Designing a minibinder against a PadR family regulator

The target is a transcriptional regulator of the PadR family, or possibly one domain of it. Its site spans a helical surface, a neighboring strand and a loop, and the binder is a 64-residue miniprotein that meets it with two helices.

Target sequence: MAIHDGDLELLLLTLLEGTERYGLDLAKELRGMTGGDVDLNAGTLYPALHRMEKRGWLTSDARPSPRGGHAMRYYRLSDEGGQALNAKRDAYRKWHTGLTERWGNR

Starting binder sequence: PSEEEVRDAETVLRNAVEDGVALYEDFLRAKEPSDKRRLGREVKEHAKEVVLLKLRVIELEEEQ

Structure prediction before any mutation:
Amino acid sequence: MAIHDGDLELLLLTLLEGTERYGLDLAKELRGMTGGDVDLNAGTLYPALHRMEKRGWLTSDARPSPRGGHAMRYYRLSDEGGQALNAKRDAYRKWHTGLTERWGNR
Amino acid sequence: PSEEEVRDAETVLRNAVEDGVALYEDFLRAKEPSDKRRLGREVKEHAKEVVLLKLRVIELEEEQ
């Protein structure tokens, strides 16, 4: 079952907050967070990264591996990406608050 | 399919292939047995994703 695009976007923005990561590192982190969701690995990560870069949320560049091998593509948030993260995180917090208040206010 | 759609799929494939080559080199260089086994699994899983991305590109090119 495929993860919802908006949820994937929030996860990727979160993983890139204050840091740079290459695609395989992001895949590893997502797998840990999602419990190894097979649909995440069926060609969803790289299309999402490309889409988010085209949207202006991410920038990337290829860098020589510290180990001297082929270059890896590192991703980072743009200013717009940081703003998108804040908006999505705020929306998530409101949703969570609404639910927990409902569960507590019978 | 639009020319942009084909270019997007090609860019996505290229980015995944680049990472795959780097991952494979990490696998070859790994010395610790547990690292070697983990990287081997990662190489295999990544290769499956690359195949799917390549099939997508082929599909789009055939529709042009």

All structures and outcomes here come from computation, and no affinity has been measured.

The target's helices present Leu24, Tyr46, Pro47, His50 and Lys54. The strand contributes Met72 and Arg73, and the loop carries Arg67 and His70. Each candidate is made from the running best, initially the starting design, and compared with it. Changes always refer to the binder.

The first change is E4M, early in the first helix, where Glu4 forms a salt bridge with the target's Lys54. Carrying it, the binder is predicted to be impaired in binding. Met4 only grazes the lysine, and binder Asp26 also loses its salt bridge to target Arg67. The missing charge pairs probably outweigh the new contacts made by the second helix.

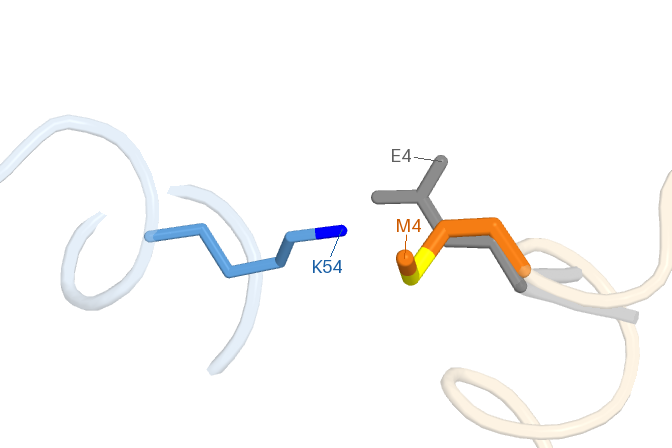
E4M beside target Lys54, with the old side chain in gray, the new one in orange and target residues in blue. Dashes in these pictures mark polar contacts in a single prediction; the text follows the consensus of the predictions, so the two can differ.

A16N alters a small first-helix residue that rests against the target's Tyr46. After this change, the binder likely binds far more loosely. No reliable complex emerges, but a polar amide is plausibly a poor fit against the ring, where it may give up water without finding hydrogen-bond partners.

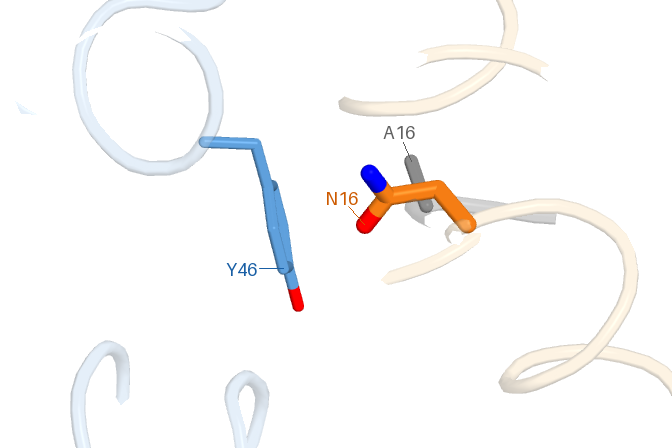
A16N beside target Tyr46.

The next candidate combines V12F and D26S in the first helix. Val12 nestles against the target's Tyr46, Pro47 and His50, while Asp26 pairs with its Arg67. This variant is predicted to be a much weaker binder. Its placement is uncertain, and the cause could be crowding by the phenyl ring, loss of the charge pair or both.

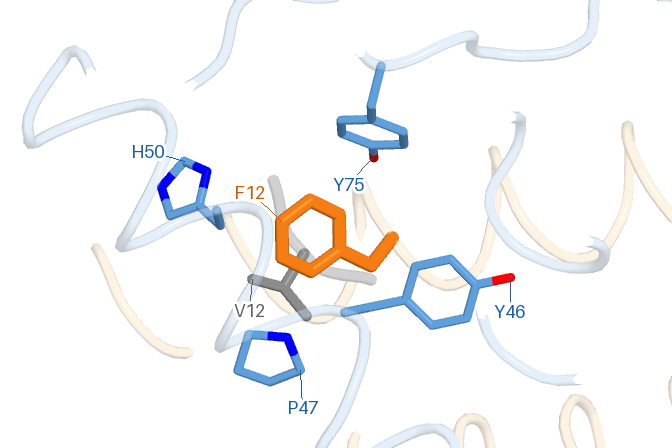
V12F among target Tyr46, Pro47, His50 and Tyr75.

L23K replaces a first-helix leucine that lies against the target's Leu24. In this binder, it is expected to reduce binding sharply. The model finds no dependable arrangement, perhaps because a charged group is costly to bury where two leucines met.

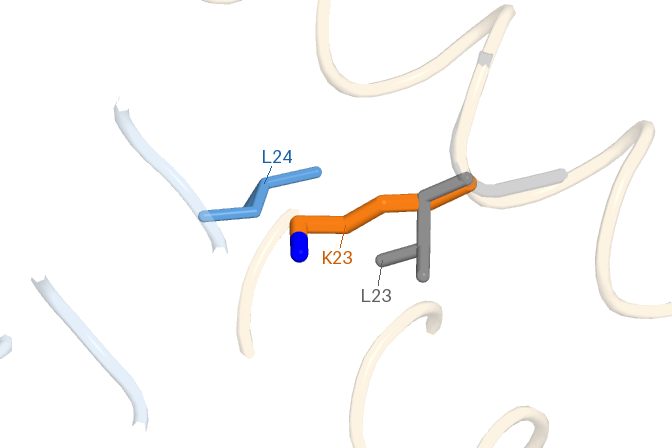
L23K, laid onto the earlier design's pose, beside target Leu24.

E18L removes the first-helix glutamate that forms a salt bridge with the target's Arg73. It is worth a look because it greatly impairs predicted binding. There is no trustworthy pose to inspect, though leucine cannot offer the arginine a complementary charge.

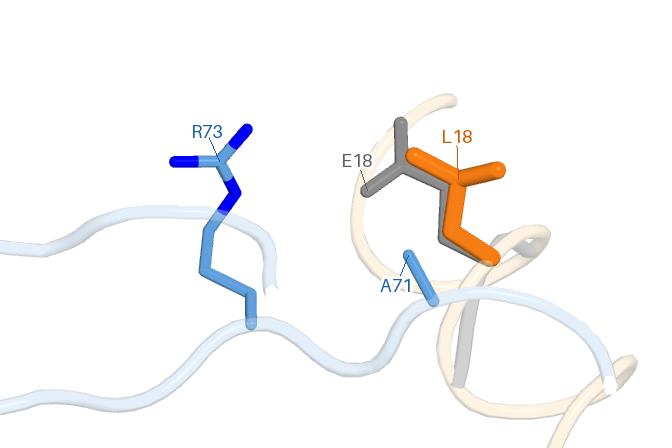
E18L, laid onto the earlier design's pose, near target Ala71 and Arg73.

V12L adds a single carbon to the valine that sits against the target's Tyr46, Pro47 and His50. Carrying it, the binder is severely impaired in modelled binding. The complex is again unresolved. Since leucine is also hydrophobic, the likely problem is shape: this spot seems to suit a short, branched side chain.

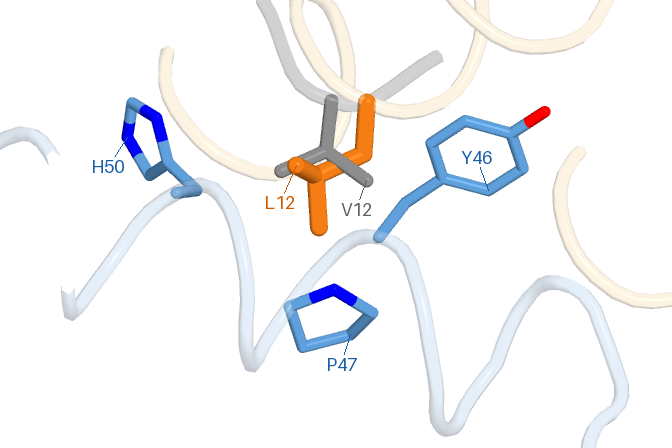
V12L among target Tyr46, Pro47 and His50.

N15M and D19L come together, one helical turn apart. Asn15 hydrogen-bonds to the target's Arg73. Asp19 touches target Leu24 and Tyr46 and hydrogen-bonds to both Tyr46 and the backbone of Arg73. After these changes, the binder likely binds far more loosely. No credible pose results. Stripping out the polar groups is a reasonable explanation, though this pair cannot show which matters more.

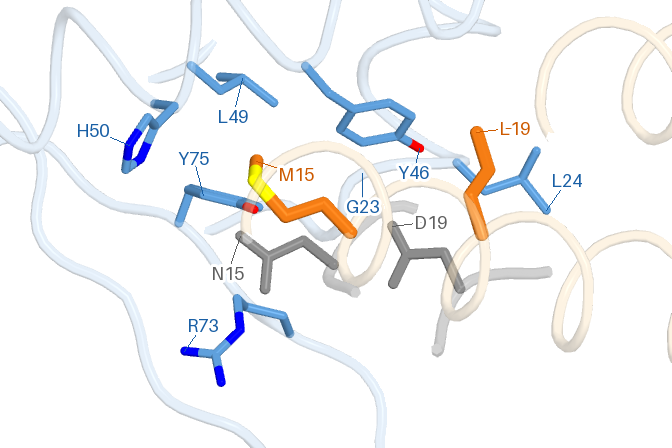
N15M and D19L near target Leu24, Tyr46 and Arg73.

E25R reverses a charge in the first helix, where Glu25 lies on the target's His70 and hydrogen-bonds to its side chain and backbone. The variant is computed to be a weaker binder. Arg25 still touches His70 but forms neither bond, and binder Asp19 loses its bond to the backbone of target Arg73. A long, positive side chain may disturb the fit along this arginine-bearing stretch of the target.

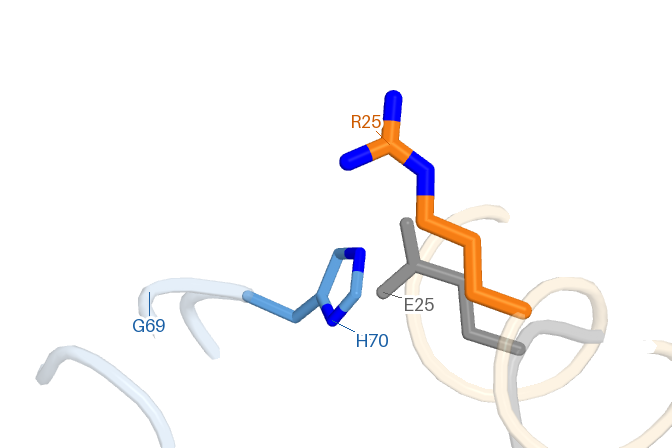
E25R beside target Gly69 and His70.

N15Y and D26E alter the residues that respectively hydrogen-bond to the target's Arg73 and pair with its Arg67. In this binder, they boost predicted binding, and both are carried forward in the new running best. Tyr15 lies against Arg73, while Glu26 has no stable partner in this model. An aromatic ring is a good companion for arginine and may explain the gain, but neither change is tested alone.

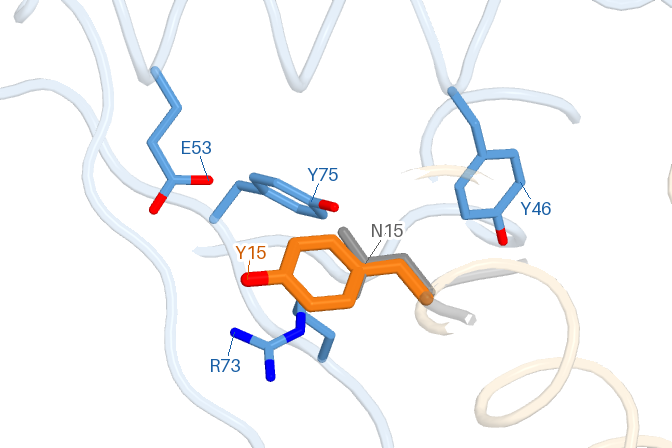
N15Y near target Tyr46, Glu53, Arg73 and Tyr75.

L23R returns to the leucine that meets the target's Leu24. It is of interest because it greatly impairs computed binding. Arg23 still reaches Leu24, so merely keeping the contact is not enough. Together with the lysine result, this suggests that the patch disfavors positive charge.

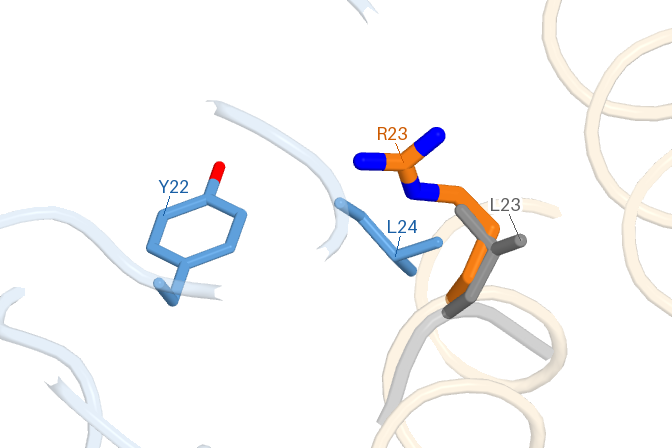
L23R near target Tyr22 and Leu24.

E25A shortens the glutamate that now touches the target's Gly69 and His70 and hydrogen-bonds to the latter. Carrying it, the binder is essentially unchanged in predicted binding, and the running best stays. Ala25 keeps only its touch on His70. The hydrogen bonds thus appear dispensable, so arginine's earlier penalty more likely reflects its charge or bulk.

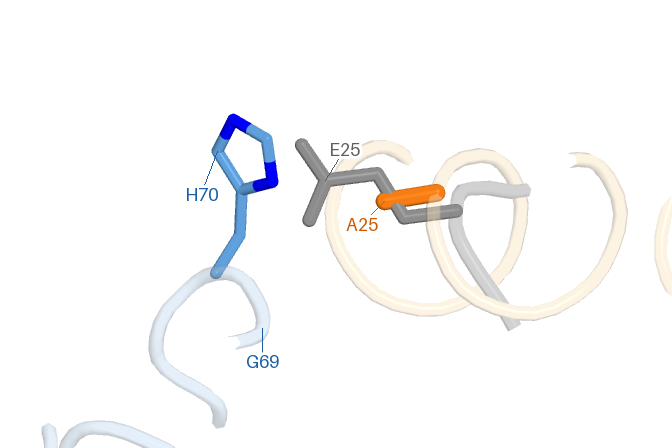
E25A beside target Gly69 and His70.

E4Q and E49L affect one helix each. Glu4 pairs with the target's Lys54, and Glu49, in the second helix, rests on its Gly43 and Tyr46. After both changes, the binder likely binds much more loosely. Gln4 hardly reaches Lys54, and Leu49 lies against target Ala42 instead of its former neighbors. The lost salt bridge echoes E4M, but the two contributions cannot be separated.

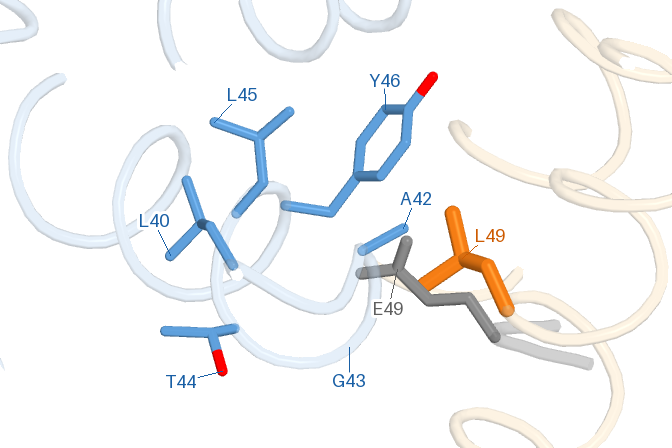
E49L near target Ala42, Gly43 and Tyr46.

L53F enlarges a second-helix leucine that touches the target's Pro47. As a variant of the running best, it is predicted to be a weaker binder. Phe53 spreads across target Gly43, Tyr46 and Pro47, while binder Glu49 loses contact with Gly43. The ring may gain its extra surface by displacing a neighbor.

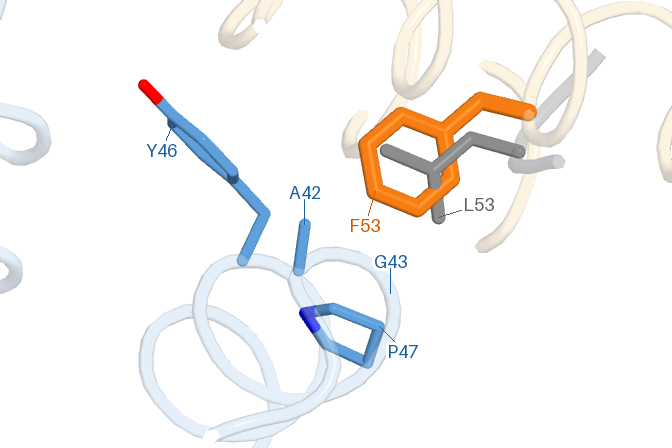
L53F near target Ala42, Gly43, Tyr46 and Pro47.

D19L now appears alone, removing the aspartate that touches the target's Leu24 and hydrogen-bonds to its Tyr46 and Arg73 backbone. In this binder, it drastically reduces expected binding. No reliable complex forms in the model. Leucine is close to aspartate in shape but cannot accept hydrogen bonds, which points to the carboxylate as an anchor.

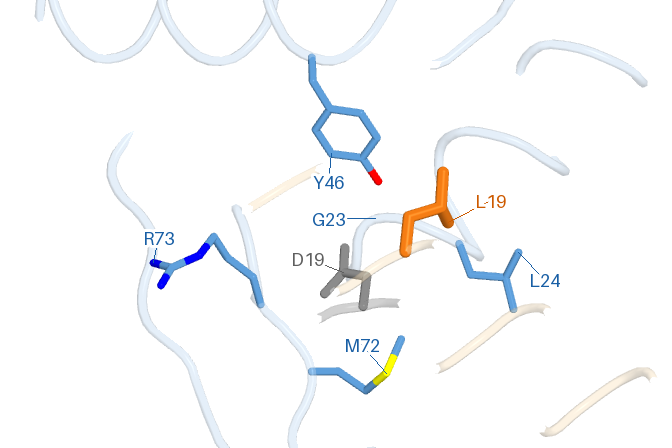
D19L among target Leu24, Tyr46, Met72 and Arg73.

E45L and L53W both lie in the second helix, where Glu45 just brushes the target's Asn41 and Leu53 touches its Pro47. The pair is worth a look because it severely impairs predicted binding. Leu45 finds no lasting partner, and Trp53 covers target Gly43 and Pro47. Binder Glu49 and Leu52 lose their contacts with target Gly43 and Ala42, respectively. Crowding would fit the phenylalanine result, though E45L may share the blame.

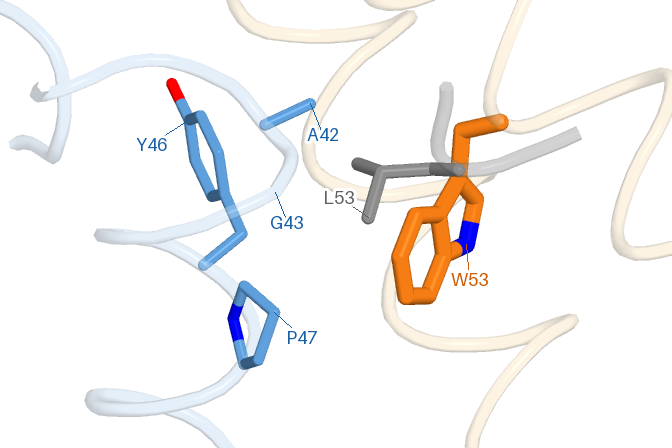
L53W near target Ala42, Gly43, Tyr46 and Pro47.

E18L is tried again, this time in a design where Glu18 only grazes the target's Ala71 and Arg73. Carrying it, the binder is impaired in modelled binding. Leu18 retains a faint touch on Ala71. Such light contacts explain little, although a negative charge may help near Arg73 even without a salt bridge.

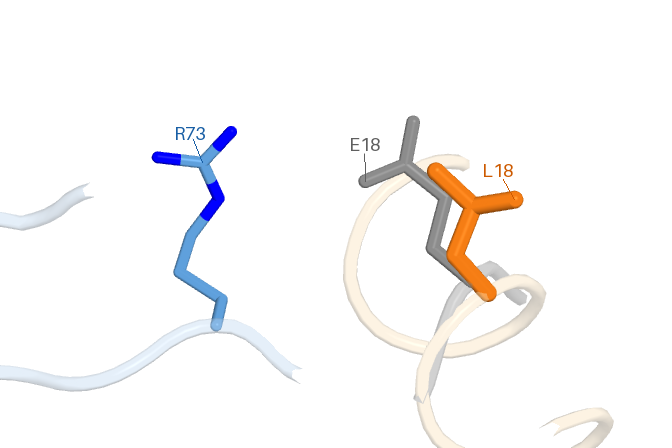
E18L near target Arg73.

E18D shortens that same lightly engaged glutamate while keeping its charge. After this change, the binder likely binds as before, and the running best stays. Asp18 merely skims target Ala71, much as leucine did, suggesting that charge or polarity matters more here than reach.

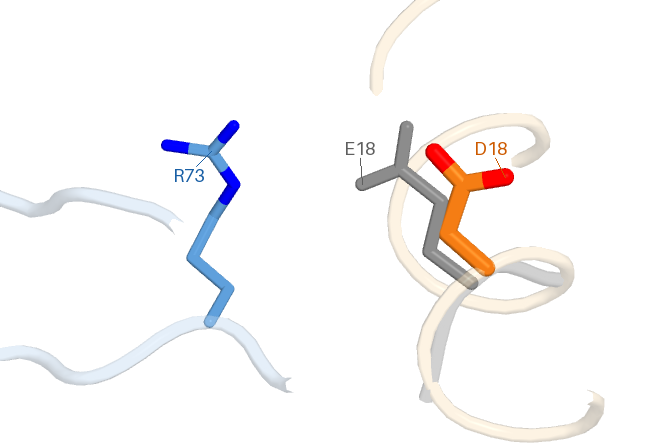
E18D near target Arg73.

A16V adds two methyl groups to the alanine resting on the target's Tyr46. The variant is predicted to be a stronger binder and becomes the running best. Val16 touches both Ala42 and Tyr46 of the target, and binder Glu49 gains a hydrogen bond to target Asn41, although some second-helix packing is lost. Valine probably fills a small nonpolar space that asparagine, despite its similar size, is too polar to suit.

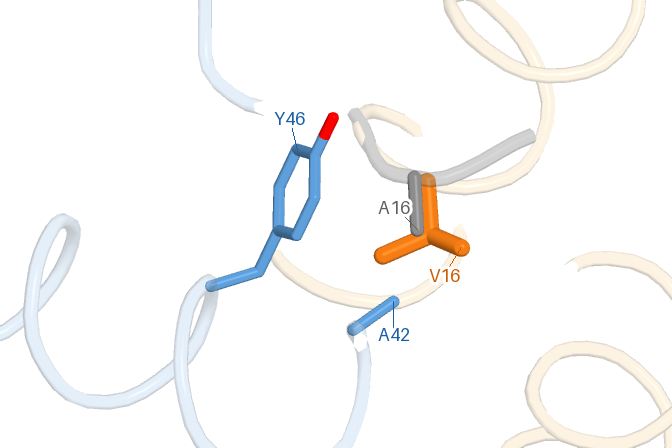
A16V beside target Ala42 and Tyr46.

V16W puts a large ring in place of the valine that touches the target's Ala42 and Tyr46. In this binder, it sharply reduces computed binding. Trp16 keeps Tyr46 but loses Ala42. Binder Asp19 no longer packs against Tyr46, and binder Glu49 loses its hydrogen bonds to target Asn41 and Gly43. Despite new contacts toward the target's loop, tryptophan seems too large for this space.

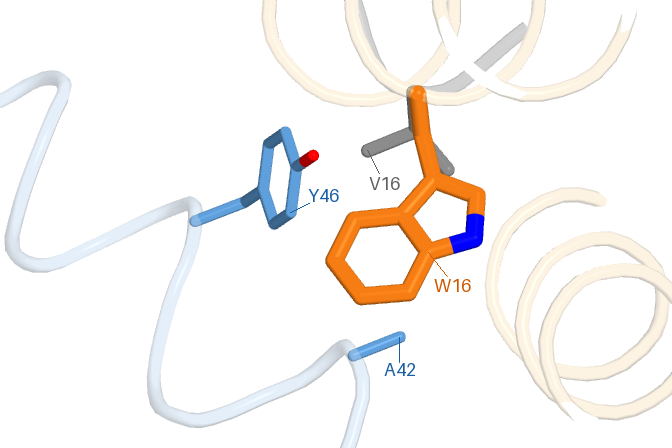
V16W beside target Ala42 and Tyr46.

The best design overall carries N15Y, A16V and D26E, and is predicted to bind far better than the start. In its confidently modelled interface, Tyr15 lies against the target's Tyr46 as well as Arg73, and Glu26 forms a salt bridge with target Arg67.

Final binder sequence: PSEEEVRDAETVLRYVVEDGVALYEEFLRAKEPSDKRRLGREVKEHAKEVVLLKLRVIELEEEQ

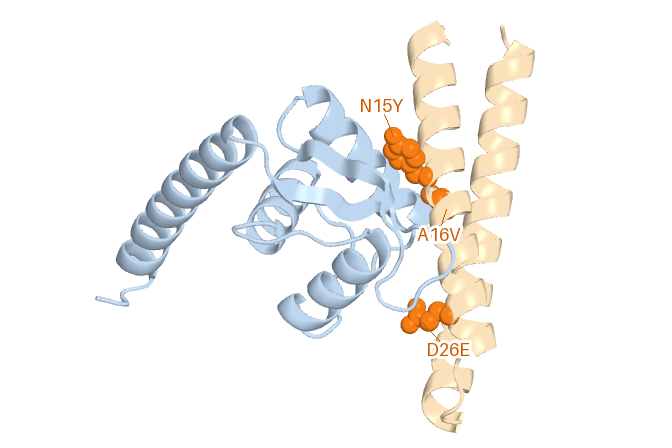
The whole final complex, with the target in pale blue, the binder in pale orange and side chains that differ from the start as orange spheres.

The predictions favor a binder whose first helix fits closely around the target's Tyr46. That means compact valines at binder positions 12 and 16, aspartate at 19 to hydrogen-bond with Tyr46 and the Arg73 backbone, and leucine at 23 against target Leu24. They also favor glutamate at 4, opposite target Lys54, and either acidic residue at 18. Tyrosine at 15 and glutamate at 26 are supported as a pair, while position 25 accepts glutamate or alanine. In the second helix, leucine at 53 is preferred, and Glu49 is best kept, though it was never changed alone.

The predictions argue against side chains larger than valine at 12, asparagine or tryptophan at 16, aromatic bulk at 53, positive charge at 23 or 25, and hydrophobic replacements for the acids at 4, 18 and 19.